# Nanobody designs against flagellar protein FliT

Target, FliT from Poribacteria bacterium: MPFTHFWIMQLLTPQSDRAPVRIEGSSDAERYRNTLNRWKAASESQITALEAADWDAFGEAMTYKDEVLVAWGREGIEVATLEKAADAATRGEWAALVEAIGELDAKAADIIQRVMAELRGSLRQFEFERRVMRSYQSLPEQVTPSYHDKKY

Starting nanobody, numbered sequentially along the chain: EVQLVESGGGLVQPGGSLRLSCAASGVTGGIPLAGWFRQAPGKGREFVATHSNRYGLDRTNYADSVKGRFTISRDNAGNSVYLQMNSLRAEDTAVYYCLFIVLPRSGGSGPYNYWGQGTQVTVSS

All structures, and all verdicts on whether binding rises, falls or holds, are computed rather than measured.

## Design 1: L57F + R59W

The starting nanobody is the first template. Its CDR2 residue L57 packs against target F58, M62 and I112, while R59 hydrogen-bonds to T63 and forms a salt bridge with D66. Do aromatic rings suit these positions?

Prediction: The design scores far below the template. Both rings find hydrophobic partners, but these probably cannot replace the arginine's polar bonds.

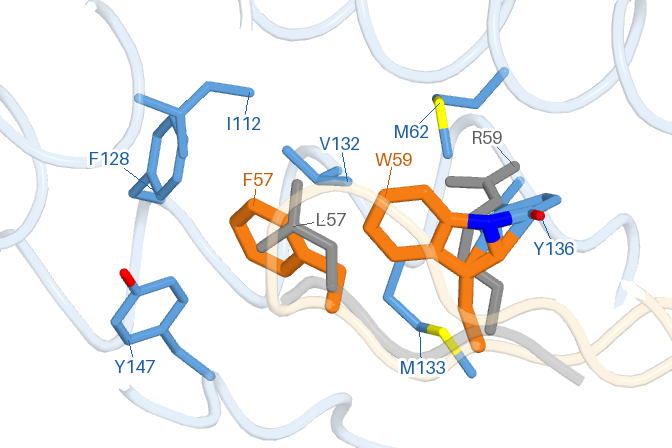
R59W and L57F by target M62, I112 and V132, with old side chains gray, new ones orange and target residues blue. The close-ups each come from a single predicted structure, whose polar contacts are dashed; some don't hold up in repeat predictions, and the text doesn't count them.

## Design 2: L33H + N113E

L33 in CDR1 touches target D66, L69 and V70. N113 in CDR3 hydrogen-bonds to the target backbone at W72 and I77. What do histidine and glutamate do here?

Prediction: The pair scores far below, with no reliable pose. One possible cause is that glutamate cannot donate hydrogen bonds as asparagine does.

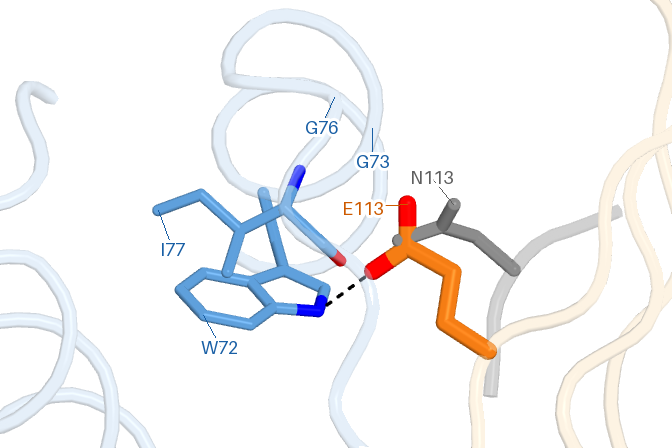
N113E beside target W72, G73 and I77.

## Design 3: R59Y + P111Y

R59 bonds to target T63 and D66, and P111 in CDR3 rests on target W72. How do two tyrosines fare?

Prediction: They score far below the template. The binder shifts and Y111 reaches target W39 and V98, but Y59 keeps only packing contacts, a likely cost.

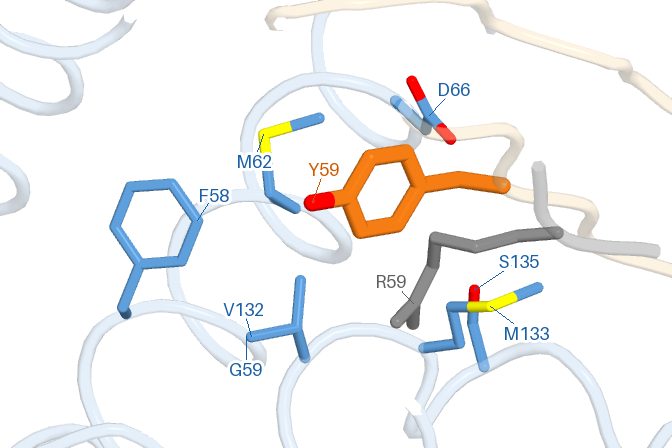
R59Y near target M62, D66 and V132.

## Design 4: Y55P + L99V

Y55 in CDR2 lies among target F58, M62, A108, A109 and I112, hydrogen-bonding to Q46, K65 and D105. L99 in CDR3 touches target G73. Can smaller residues serve?

Prediction: This design scores far below, and its placement is uncertain. Proline offers neither the aromatic ring nor the hydroxyl that appear to anchor Y55.

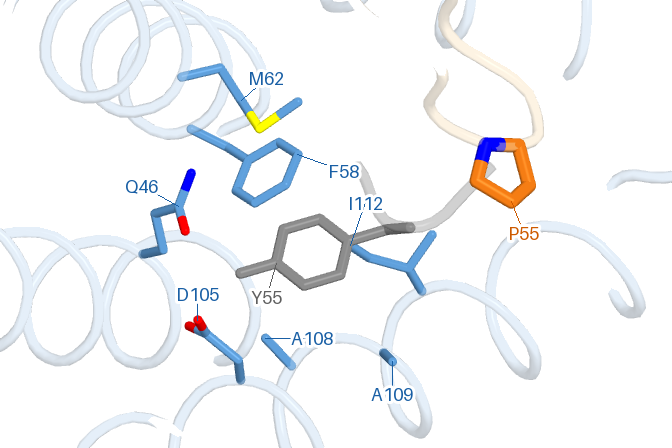
Y55P overlaid on the template's pose, by target Q46, F58 and D105.

## Design 5: R54F + S109H + N113L

R54 in CDR2 pairs with target D66 but sits near positively charged K65. S109 in CDR3 grazes target V98, and N113 bonds to the target backbone. What follows from changing all three?

Prediction: The result scores below the template. In a shifted pose, F54 packs on target W39, M62 and L69, and L113 on W72. Their lost hydrogen bonds may outweigh that packing.

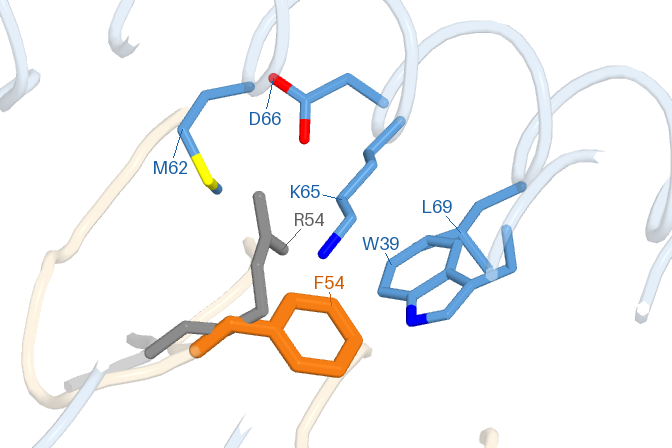
R54F among target W39, M62, D66 and L69.

## Design 6: I101S + P111S

In CDR3, I101 contacts target L69 and P111 contacts target W72. How does serine do at both?

Prediction: It scores about level, and the template stays. S101 adds a hydrogen bond to the backbone of target L69, while S111 touches W72 and V79, perhaps offsetting the lost hydrophobic surface.

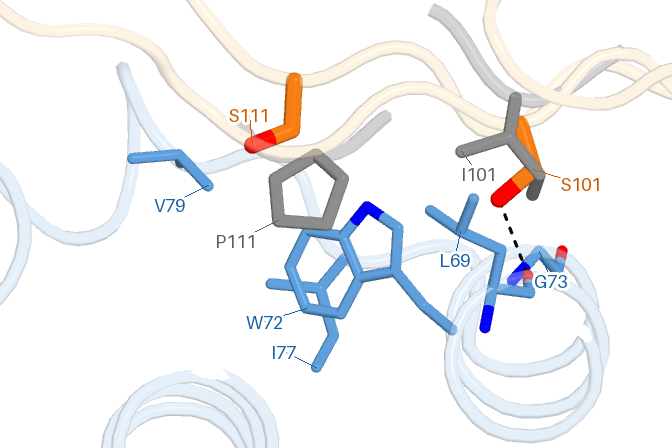
P111S and I101S by target L69, W72 and V79, with the old binder overlaid on the new pose.

## Design 7: R54Y + L103F + P111L

R54 sits by target K65 and D66, L103 in CDR3 touches target W39, and P111 touches W72. What happens with tyrosine, phenylalanine and leucine?

Prediction: The design scores above the template and takes its place. Y54 packs on target W39, M62 and L69 and hydrogen-bonds to D66, without putting a positive charge beside K65. F103 reaches target V98 and I101, and L111 lies against L36, L69 and W72. Broader hydrophobic packing probably helps, though no single change can be credited.

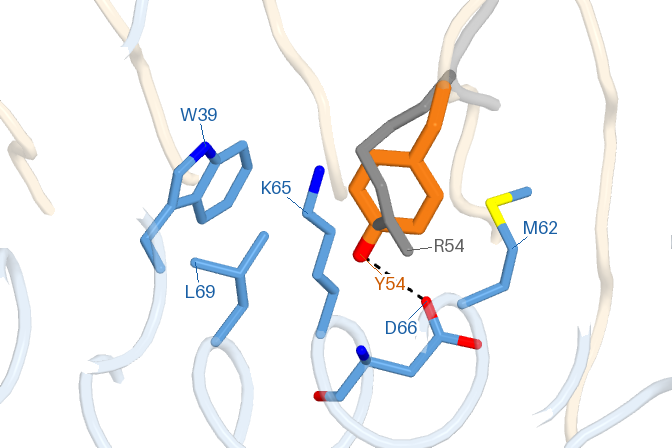
R54Y among target W39, K65, D66 and L69.

## Design 8: R59K + G108K + L111Q

The template now carries R54Y + L103F + P111L. R59 bonds to target T63, D66 and the V132 and R134 backbone. G108 in CDR3 has no steady partner, and L111 touches target L36, L69 and W72. Are two lysines and a glutamine suitable?

Prediction: They score far below, without a dependable pose. Lysine keeps the charge at 59 but may not reproduce arginine's spread of hydrogen bonds.

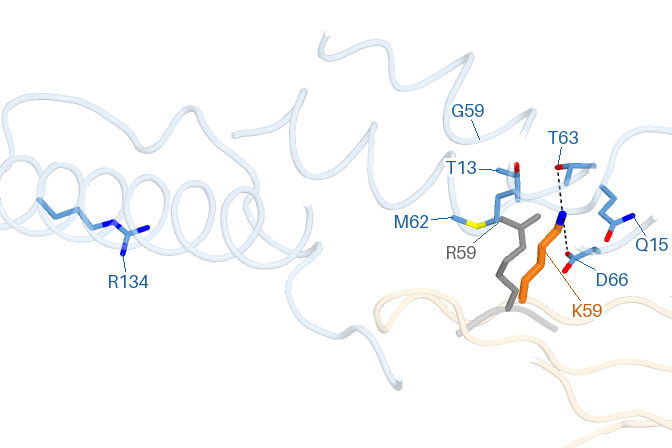
R59K near target T63, D66 and R134.

## Design 9: R59S + Y112H + N113E

R59 and N113 both bond to the target backbone, while Y112 in CDR3 touches target V79 and hydrogen-bonds to E83. Can other polar residues stand in?

Prediction: The trio scores far below the template and has no clear pose. Polar bonds in both loops are probably disrupted.

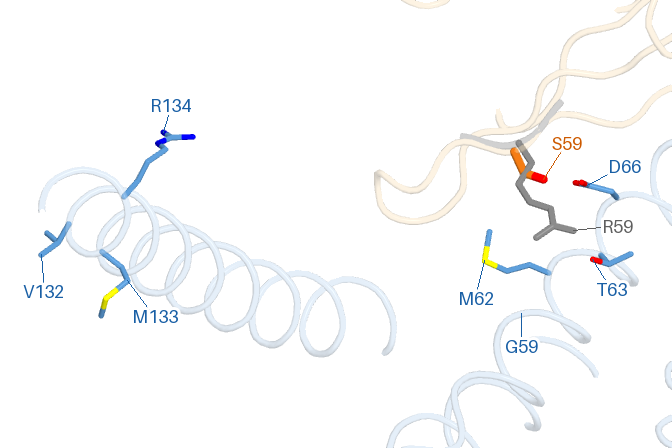
R59S near target T63, D66 and V132.

## Design 10: Y54G + Y55F + F103L

Y54 bonds to target D66, Y55 to Q46, K65 and D105, and F103 packs on target V98 and I101. What does trimming them do?

Prediction: The trimmed design scores far below. F55 keeps its packing but loses its hydrogen bonds, while G54 and L103 hardly reach the target. Each loss could contribute.

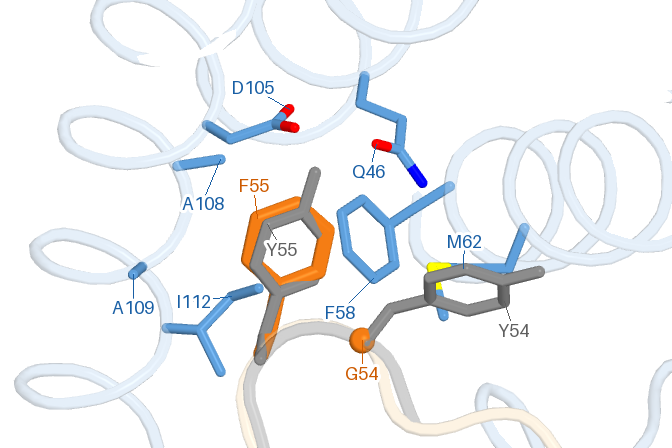
Y55F and Y54G by target Q46, M62 and D105.

## Design 11: G108Y + N113L

G108 has no lasting target contact, whereas N113 bonds to the backbone of target W72 and I77. How do more hydrophobic residues fare?

Prediction: They score far below the template. Y108 finds no partner, and L113 packs on target W72, G73 and G76 without hydrogen bonds. This suggests the amide matters, although losing glycine could also strain the loop.

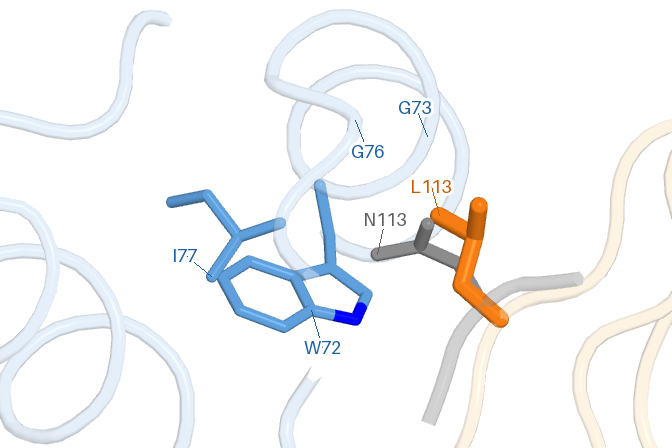
N113L beside target W72, G73 and G76.

## Design 12: P32Y + Y55W + R59M

P32 in CDR1 touches target W39 and L69, while Y55 and R59 bond to target residues including D105 and D66. Do tyrosine, tryptophan and methionine fit?

Prediction: This combination scores far below. Y32 of the binder keeps only target W39. W55 and M59 still pack but make no polar bonds, a likely cause.

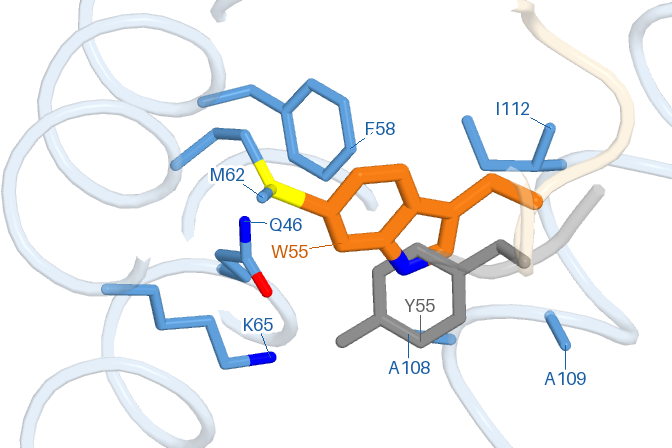
Y55W among target F58, A108 and I112.

## Design 13: L57G + G108P + L111K

L57 packs on target F58 and M133, L111 on L36, L69 and W72, and G108 has no steady contact. What do glycine, proline and lysine bring?

Prediction: The design scores far below, with no trustworthy pose. Removing both leucines plausibly weakens two hydrophobic patches.

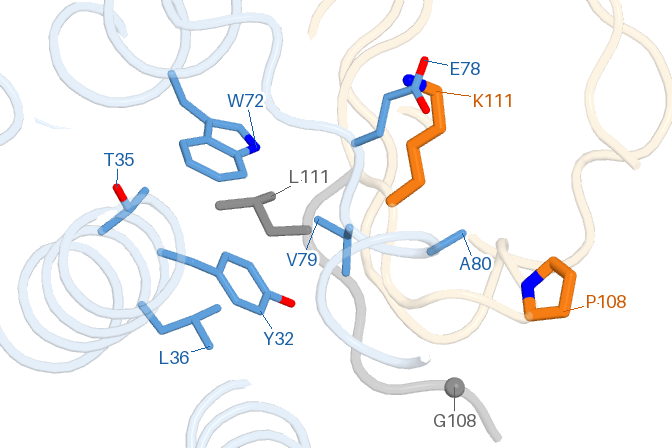
L111K and G108P overlaid on the template's pose, by target Y32, L36 and W72.

## Design 14: L57M + R59Q + L111R

L57 and L111 meet hydrophobic target residues such as F58 and L36, and R59 pairs with target D66. Will methionine, glutamine and arginine do?

Prediction: They score far below the template, and the pose is unresolved. Losing the salt bridge and putting charge into a hydrophobic site are both plausible causes.

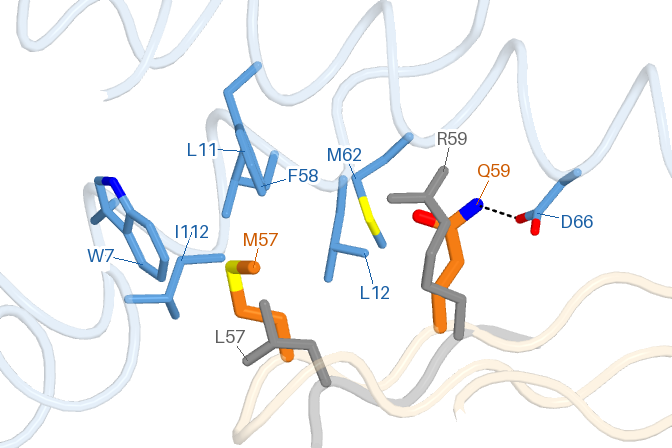
R59Q and L57M near target F58, M62 and D66.

## Design 15: T50I + L111I + Y112R

T50 in CDR2 brushes target V70, L111 packs on L36, L69 and W72, and Y112 bonds to E83. How does this set compare?

Prediction: It scores roughly even with the template, which is kept. I50 packs on target D66 and V70, I111 retains leucine's packing, and R112 forms a salt bridge with E83. Similar roles seem to be preserved.

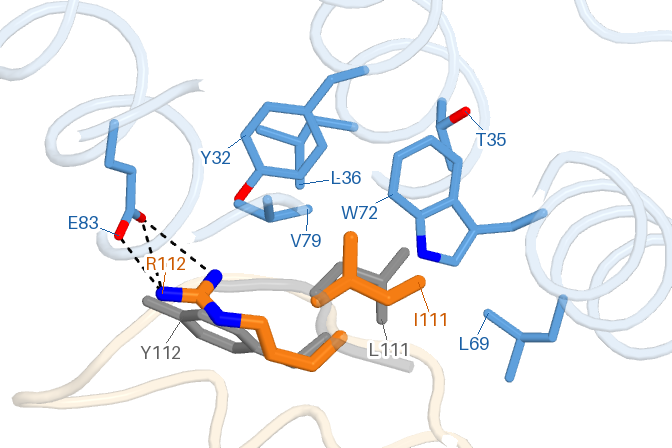
L111I and Y112R by target L36, W72 and E83.

## Design 16: N53I + P104R

Neither N53 in CDR2 nor P104 in CDR3 touches the target steadily. Does changing them matter?

Prediction: The design scores above the template and replaces it. Direct contacts explain little, since I53 has no steady partner and R104 only grazes target V98. The effect may be indirect: binder F103 gains target W39 and G102, and binder R105 forms a salt bridge with E99.

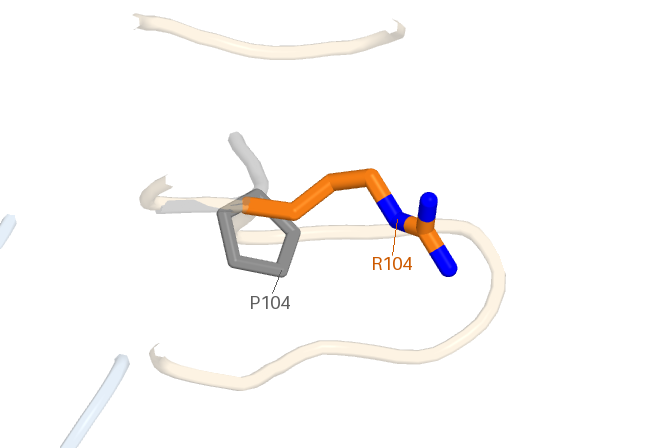
P104R, with no target residue close enough to be drawn.

## Design 17: L33M + T50D + Y54F

The template now also carries N53I + P104R. L33 touches target D66, L69 and V70, T50 grazes V70, and Y54 hydrogen-bonds to D66. What do methionine, aspartate and phenylalanine do?

Prediction: They score far below. The binder moves, placing M33 on target M116, D50 against R120 and F54 on I112. Losing the hydroxyl and adding an acid near target D66 may both disfavor the earlier pose.

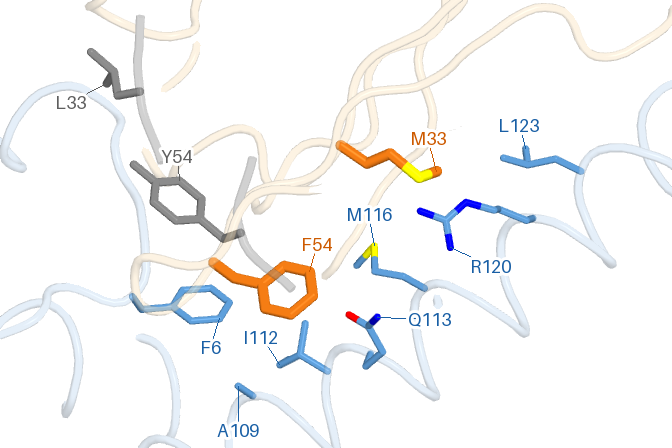
Y54F and L33M near target I112, M116 and R120.

## What this target wants

Design 16 is the best overall. It carries N53I + R54Y + L103F + P104R + P111L and scores far above the start in predicted binding, with a confidently modelled interface.

Final sequence: EVQLVESGGGLVQPGGSLRLSCAASGVTGGIPLAGWFRQAPGKGREFVATHSIYYGLDRTNYADSVKGRFTISRDNAGNSVYLQMNSLRAEDTAVYYCLFIVFRRSGGSGLYNYWGQGTQVTVSS

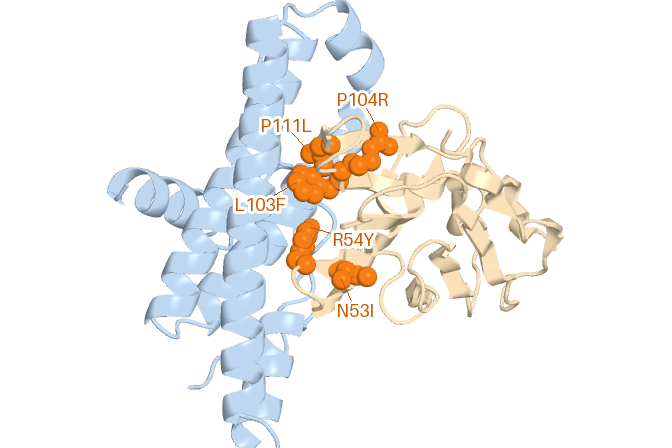
The final complex, with the target pale blue, the binder pale orange and the changed side chains as orange spheres.

Every design combines changes, so preferences at single positions are inferences. In CDR2, the predictions favor tyrosines at 54 and 55, which both pack and hydrogen-bond, reaching target D66 and the Q46, K65 and D105 cluster respectively. They also favor leucine at 57 against target F58, and arginine at 59 for bonds to target T63 and the V132 and R134 backbone.

In CDR3, they favor asparagine at 113 for the target backbone at W72 and I77, and leucine or isoleucine at 111 against L36, L69 and W72. Binder F103 and R105 extend the interface to target V98 and E99, while positions 101 and 112 appear more tolerant.

The predictions argue against trading the hydrogen bonds at binder positions 54, 55, 59 and 113 for packing alone, and against long polar or charged side chains at 111.